The target was a bacterial DUF1795 domain-containing protein.

Target sequence: MPKFQGSGFAIEFPEQCIDASVYTFAFPAMGNDSPYMTIRVEKRSEAPDLKALVNQEMEALSDKVEAFQLISQAVGKRSGADGIMSICEWGEGPARVRQKLLLMLQCGETVHLYKLSAISLAANQVATDPLFDQLFRSFTPNAIQLP

Starting minibinder sequence: GEEGDKRADAIAEGIYQAMEAEHQERLAKYKAIQEKNKGNMSKEARENLQKAMIVEHMIHAGNVLEHVDQTLYMKELRKQ

Folding the sequences together gives this model.
């Protein structure tokens, strides 16, 4: 039975368990919106088309929220990992939300899809963009190679 | 198959509609308080209520994103 070691706890999961953890990091000192970042890692059997995935997510989101706007999309590569950054906003007035979404694909012995979602009020962009962009620059996909 | 995907889609839509209904209900309560007390609220009380509404929008945004991500990921897992 594989043992999962968390931060401050351990638990034994059956072998068929799929780790679908989402890590959430909040920045309450940055403002009343308490901007935050989530990080999700998906293990995939094959390399997906990143552009298709992000478009699928943007489309699903646009069907659910009001006044959705895709601000920009940019493809890139860093340390051998393909990536796509999408910036979108939705909602009206002072409650308008801004999302910076990074998808990165690391292909090694297994395929790992990383999803980083940074959420803030659009009105706080001047303060939150430098914070989130620094976090994105520091994010390093792990090769996940065991010695 | 196709029938399993349609059933999963219907469940996901139902969950989303429940989330949206609860969000709108909480917003309506905040807006009713704001309207009932217009002109009779301290500056501090007005700011706290506005802050609560902003927090509700941020929480709901997170819930919607998580629902979208979970829905898409569960579809991928069904293919495996």
């Amino acid at each position: 039975m594989p043992k999962f070691q968390g931060s401050g706890f351990a638990i034994e999961f059956p072998e068929q368990c799929i780790d679908a953890s989402v890590y959430t990091f909040a920045f309450p000192a940055m403002g009343n919106d308490s901007p935050y970042m989530t990080i999700r890692v998906e293990k995939r059997s094959e390399a997906p088309d990143l552009k298709a995935l992000v478009n699928q997510e943007m489309e699903a989101l646009s069907d659910k929220v009001e006044a959705f706007q895709l601000i920009s999309q940019a493809v890139g590569k860093r340390s051998g990992a393909d990536g796509i950054m999408s910036i979108c906003e939705w909602g009206e007035g002072p409650a308008r939300v801004r999302q910076k979404l990074l998808l990165m694909l690391q292909c090694g012995e297994t395929v790992h899809l990383y999803k980083l979602s940074a959420i803030s009020l659009a009105a706080n962009q001047v303060a939150t963009d430098p914070l989130f962009d620094q976090l994105f620059r520091s994010f390093t996909p792990n090769a996940i190679q065991l010695p | 198959g196709e029938e399993g995907d349609k059933r999963a889609d219907a469940i996901a839509e139902g969950i989303y509609q429940a989330m949206e209904a609860e969000h709108q209900e909480r917003l309506a309560k905040y807006k009713a308080i704001q309207e009932k007390n217009k002109g009779n609220m301290s500056k501090e009380a007005r700011e706290n209520l506005q802050k609560a509404m902003i927090v509700e929008h941020m929480i709901h945004a997170g819930n919607v994103l998580e629902h979208v991500d979970q829905t898409l990921y569960m579809k991928e897992l069904r293919k495996q």

All structures and changes in binding described here were predicted by computer, and none was measured in the lab.

## Trial 1: Position 16

Swapping Y to I at position 16, in the binder's first helix, decreased predicted affinity. The tyrosine had rested against target K64 and hydrogen-bonded to its backbone. Isoleucine kept the contact without the bond, while binder V68 lost touch with K64. A short, branched side chain may have covered the lysine less well than a flat ring. The starting sequence remained the working design.

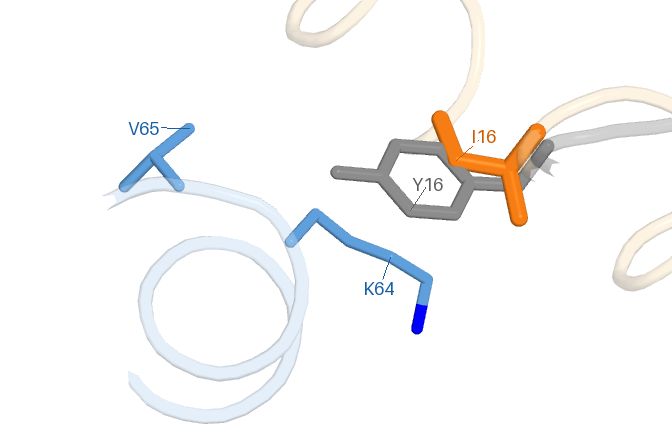
Y to I at position 16 is shown with the old side chain in gray, the new one in orange, and target K64 and V65 in blue. Here and below, any dashes link polar atoms that lie close in one sampled model; the description keeps to bonds found in a majority of the models.

## Trial 2: Positions 16 and 65

With Y to Q at position 16 and L to H at position 65, the binder was far less likely to bind, by the model. L65, in the second helix, had nestled among target L61, W90, Q99 and I119. The variant could not be placed reliably, so its contacts were unknown. Polar histidine plausibly suited that largely hydrophobic patch poorly, but the loss of the ring at position 16 may also have mattered. Both swaps were dropped.

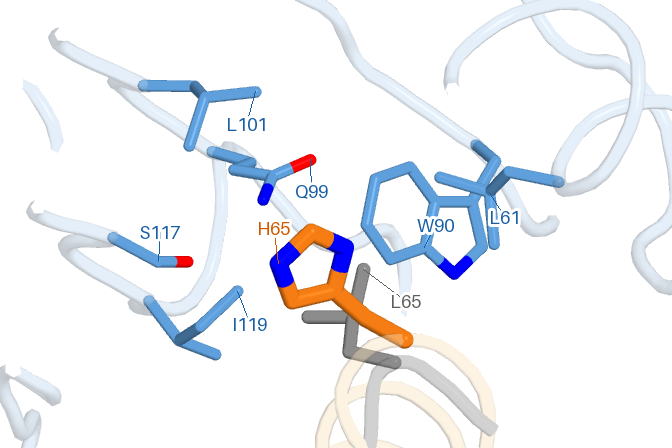
L to H at position 65 appears among target L61, W90, Q99, L101, S117 and I119.

## Trial 3: Positions 57 and 76

Pairing H to L at position 57 with E to D at position 76 left predicted affinity about the same. Leucine touched target A95 as histidine had. The shorter aspartate kept the salt bridge to target R44, though it no longer lay against that residue as glutamate had. Neither swap was kept.

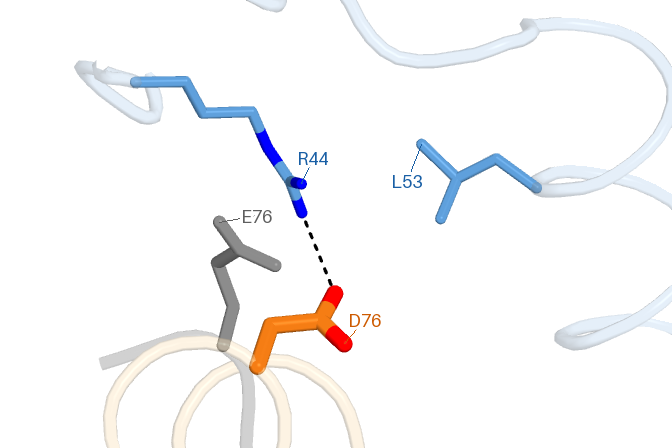
E to D at position 76 is drawn with target R44 and L53.

## Trial 4: Positions 16 and 70

Together, Y to F at position 16 and Q to N at position 70 were predicted to stabilize the complex. Phenylalanine kept a ring against target K64 without the hydroxyl, suggesting that the old hydrogen bond was dispensable. In the second helix, Q70 had only grazed target R40, whereas N70 hydrogen-bonded to it. Binder A61 also met target W90. Neither swap could be credited alone, and both entered the working design.

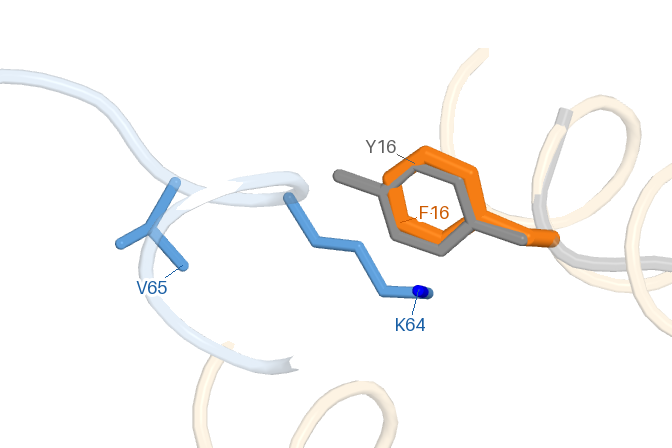
Y to F at position 16 is shown beside target K64 and V65.

## Trial 5: Position 73

A swap of Y to L at position 73 performed about as well as the working design in silico. Leucine leaned on target E42 as tyrosine had, so that contact apparently needed no ring. Binder H67 also reached target K64, but the swap was not carried forward.

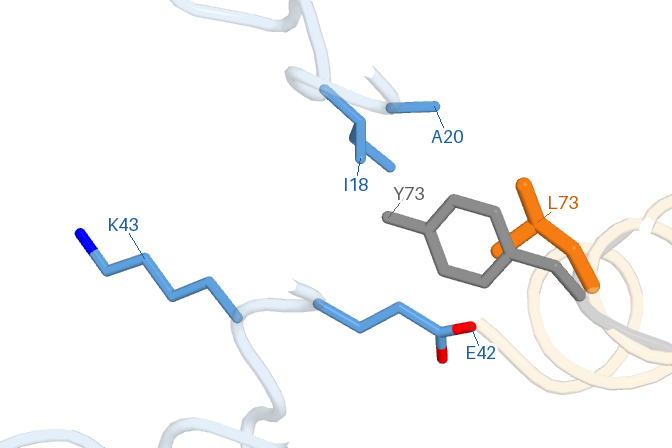
Y to L at position 73 appears with target I18, A20, E42 and K43.

## Trial 6: Position 58

Changing M to F at position 58 increased predicted affinity. From the middle of the second helix, methionine had contacted target D33, I119, S120 and L121. Phenylalanine kept these and added S34 and Y36, probably because its broad, rigid ring filled the space between loop and strands more completely. Elsewhere, binder I54 gained target N32 and P94, and binder Y73 gained target A20, although binder L65 lost target W90. F58 joined the working design.

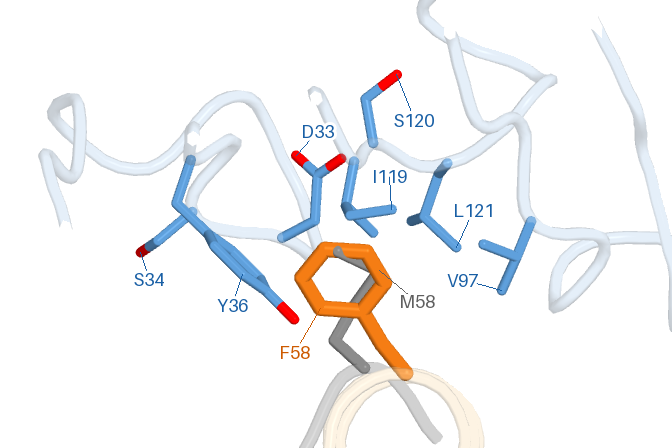
M to F at position 58 is drawn among target D33, S34, Y36, V97, I119, S120 and L121.

## Trial 7: Position 77

After a swap of L to A at position 77, the binder was about as likely to bind, by the model. Alanine still reached target I18. Binder Y73 and M74 now touched I18 too, and Y73 hydrogen-bonded to the backbone of target D19, perhaps making up for the lost bulk. The working design kept L77.

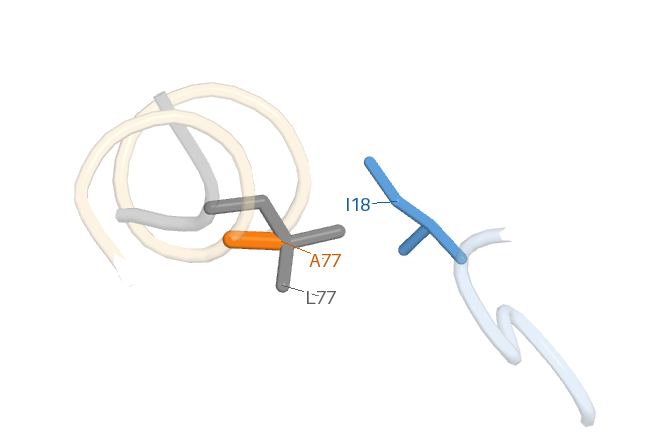
L to A at position 77 is shown next to target I18.

## Trial 8: Positions 58 and 73

The variant with F to L at position 58 and Y to F at position 73 underperformed the working design in silico. Leucine held on to target L121 but lost D33, S34, Y36, I119 and S120. F73 stayed against target A20 and E42 while losing R40. The shrunken footprint at position 58 seemed the likelier cause, though this trial alone could not separate the swaps. Both were discarded.

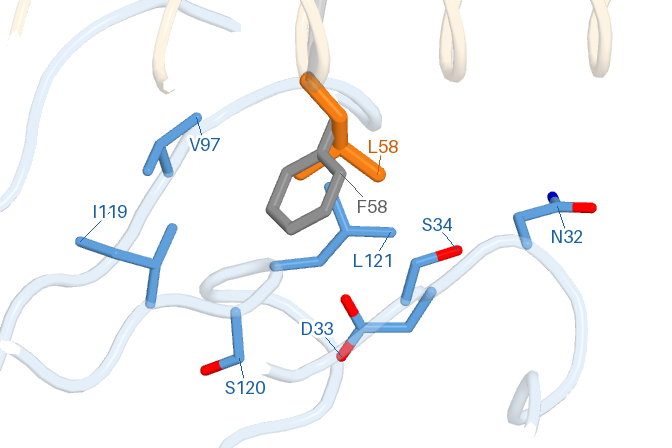
F to L at position 58 appears with target residues including D33, S34, I119 and L121.

## Trial 9: Position 69

Swapping D to T at position 69 was predicted to destabilize the complex. Aspartate had formed a salt bridge with target K115, and its backbone had hydrogen-bonded to target R40. Threonine simply rested against R40. Removing the negative charge ended a potential repulsion from target E57, but the lost interactions apparently counted for more. D69 stayed.

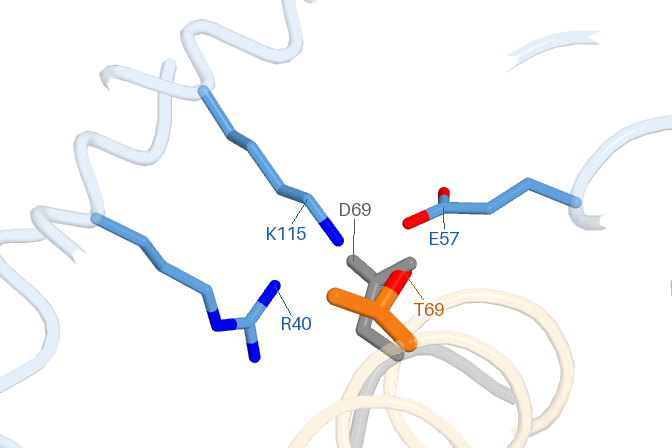
D to T at position 69 is drawn with target R40, E57 and K115.

## Trial 10: Position 73

On its own, Y to F at position 73 left predicted affinity essentially unchanged. The ring contacted target A20, R40 and E42 with or without its hydroxyl. This pointed to leucine at position 58 as the main liability in trial 8. The working design retained Y73.

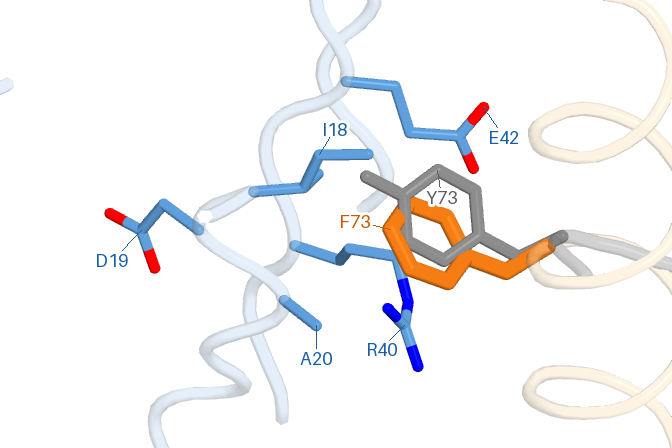
Y to F at position 73 is shown with target I18, D19, A20, R40 and E42.

## Trial 11: Position 63

A swap of N to R at position 63 was predicted neither to stabilize nor to destabilize the complex. Although the position lay on the helix that supplied most of the interface, neither side chain engaged the target consistently, leaving the added charge without a partner there. The swap was set aside.

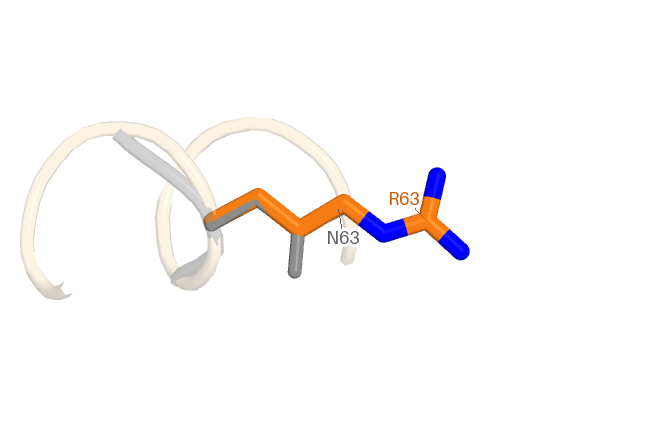
N to R at position 63 appears with no target residue near enough to draw.

## Trial 12: Position 40

Changing N to K at position 40 made no appreciable difference in silico. This residue sat in a binder loop, where neither asparagine nor lysine made lasting contact with the target. Binder N40 was kept.

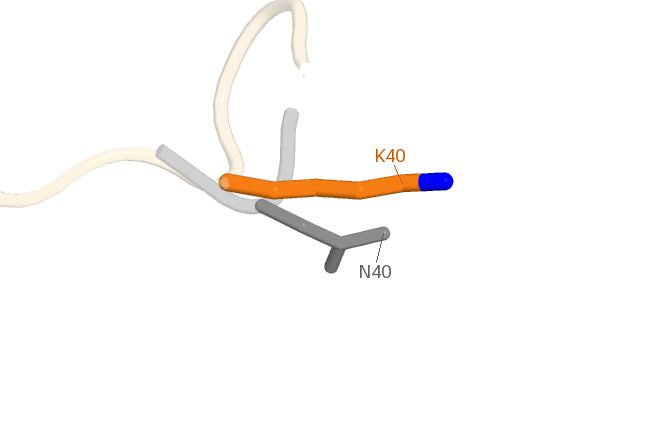
N to K at position 40 is shown without target residues, as none lay close by.

## Trial 13: Positions 40 and 73

Combining N to K at position 40 with Y to F at position 73 left the binder about as likely to bind, by the model. The loop lysine found no steady partner, and F73 preserved the contacts with target A20, R40 and E42. Binder L65 regained target W90 without evident benefit. Neither swap was adopted.

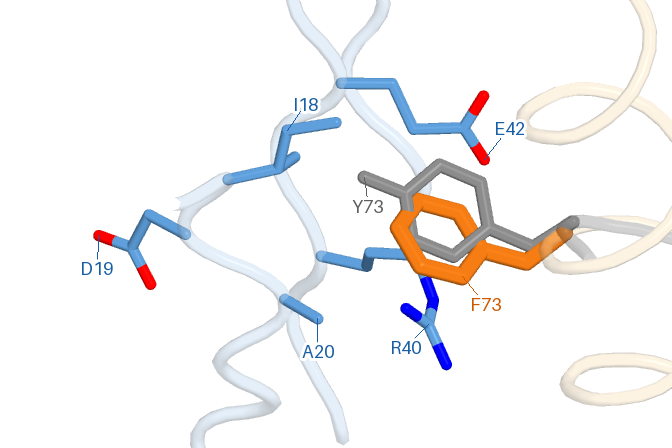
Y to F at position 73 is drawn beside target I18, D19, A20, R40 and E42.

## Trial 14: Positions 58 and 62

With F to S at position 58 and G to R at position 62, predicted affinity decreased sharply. Small, polar serine only brushed target D33 and L121, giving up the ring's broad coverage. Arginine pressed against target Y36, which glycine had scarcely reached. An emptied pocket, crowding near Y36, or both could explain the loss, which a new salt bridge between binder E13 and target K64 did not offset. The working design was unchanged.

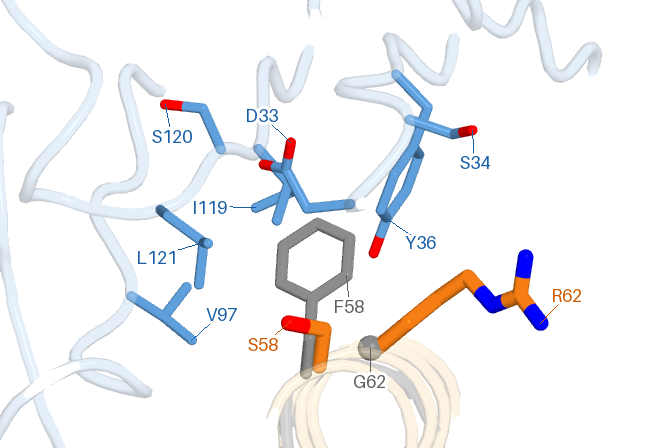
F to S at position 58 and G to R at position 62 appear with target residues including D33, Y36, I119 and L121.

## Trial 15: Position 57

The swap of H to K at position 57 roughly matched the working design in silico. Lysine touched target A95, as histidine and leucine had, suggesting an undemanding contact. New interactions elsewhere, including a salt bridge from binder E13 to target K64, brought no clear advantage. H57 remained.

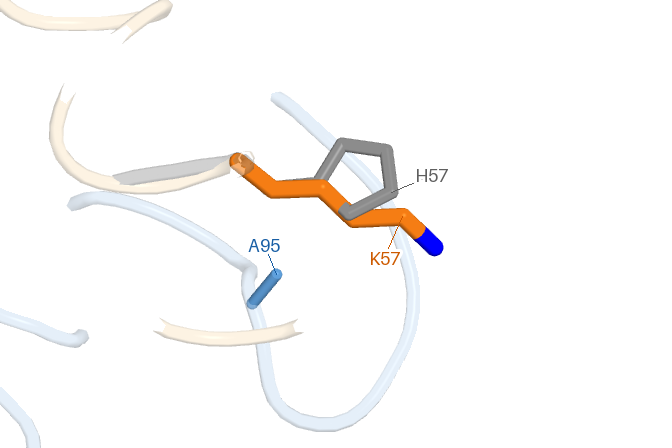
H to K at position 57 is shown beside target A95.

## Trial 16: Positions 1 and 77

When G to S at position 1 accompanied L to A at position 77, predicted affinity held about level. The binder's first residue had no persistent target contact in either form. As in trial 7, A77 and M74 touched target I18, and binder Y73 hydrogen-bonded to the backbone of target D19. Binder Q80 also bonded to the backbone of target S45. Neither swap was retained.

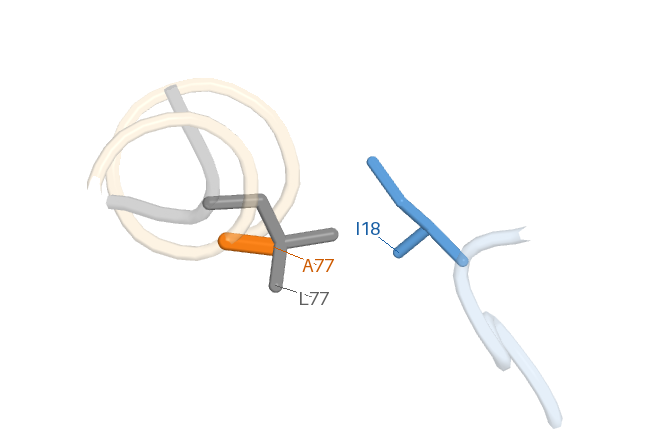
L to A at position 77 is drawn with target I18.

## Trial 17: Position 58

Swapping F to R at position 58 made the binder less likely to bind, by the model. Arginine hydrogen-bonded to the backbones of target D33 and S34 and still touched Y36 and L121, but it lost I119 and S120. Binder K51 and I54 also parted from target N32. Polar bonds to the loop apparently could not replace a hydrophobic ring seated against the strand, and F58 stayed.

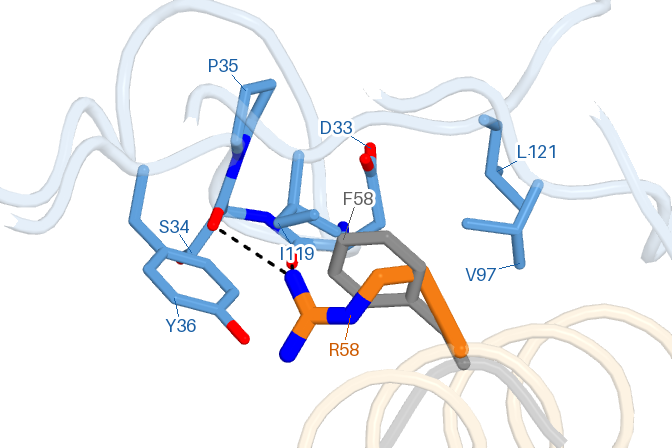
F to R at position 58 appears among target D33, S34, P35, Y36, V97, I119 and L121.

## Trial 18: Positions 62 and 73

G to W at position 62, together with Y to W at position 73, was predicted to destabilize the complex. W62 lay against target Y36 and I119 and hydrogen-bonded to Y36, while W73 kept target A20 and E42 but lost R40. Binder I54 also lost target N32, and binder L65 lost target L61. Bulk at position 62 may have nudged the helix out of place, though neither tryptophan was tested alone. Both were dropped.

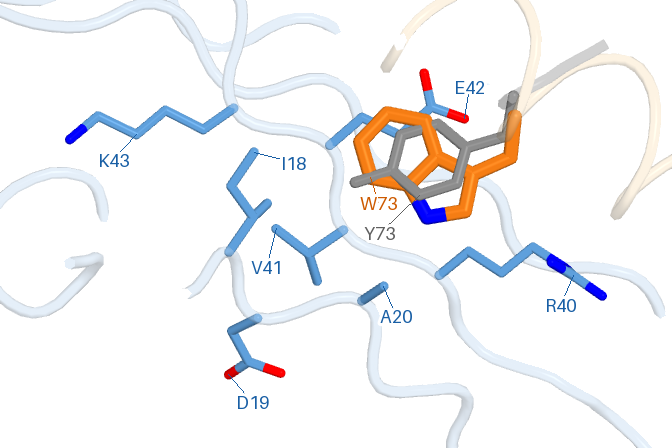
Y to W at position 73 is shown with target residues including I18, A20, R40 and E42.

## Trial 19: Position 69

Changing D to E at position 69 had little effect on predicted affinity. Glutamate preserved the salt bridge to target K115, although it lay near the negative charges of target E42 and E57, and binder N70 and Y73 lost their interactions with target R40. Set beside the threonine result, this suggested that charge mattered more here than length. The swap was not kept.

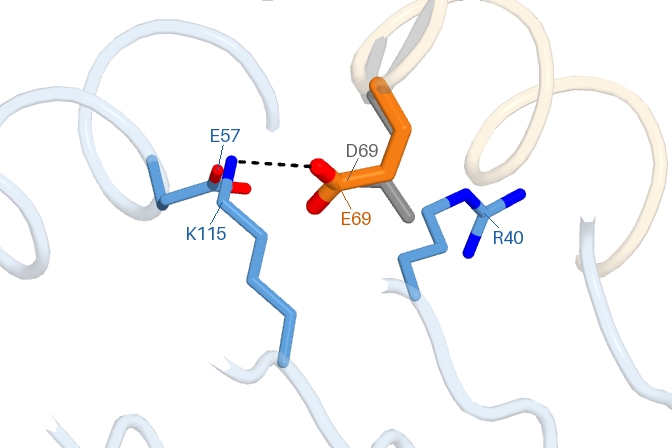
D to E at position 69 is drawn with target R40, E57 and K115.

## The final design and what the predictions favored

The best design overall was the one reached in trial 6, carrying Y to F at position 16, M to F at position 58 and Q to N at position 70. It far outperformed the starting design in silico, and its interface was modelled with confidence.

Final sequence: GEEGDKRADAIAEGIFQAMEAEHQERLAKYKAIQEKNKGNMSKEARENLQKAMIVEHFIHAGNVLEHVDNTLYMKELRKQ

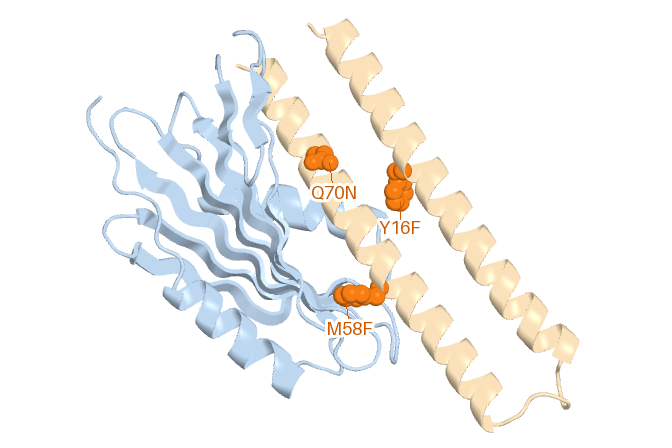
The whole final complex is shown with the target in pale blue, the binder in pale orange, and the side chains that differ from the start as orange spheres.

The predictions favored a long helix laid across the target, with a hydrophobic middle followed by polar and acidic residues. The clearest preference was for phenylalanine at binder position 58, spanning target D33, S34, Y36 and I119 to L121. Position 69 favored an acidic side chain, D or E, within reach of target K115. Binder L65 occupied the patch around target L61 and I119, though its contribution was never isolated. F16 against target K64 and N70 bonded to target R40 were favored as a pair.

Other binder positions were more forgiving. Position 73 accepted Y, F or L, position 57 accepted H, L or K, position 76 took either acid, and position 77 took L or A. Swaps at positions 1, 40 and 63, which lacked steady target contact, offered no predicted gain.

The predictions argued against isoleucine at position 16, arginine at position 58 and neutral threonine at position 69. With less certainty, because the evidence came from paired swaps, they also favored avoiding a smaller side chain at position 58, a polar one at position 65, and a bulky replacement for G62 opposite target Y36.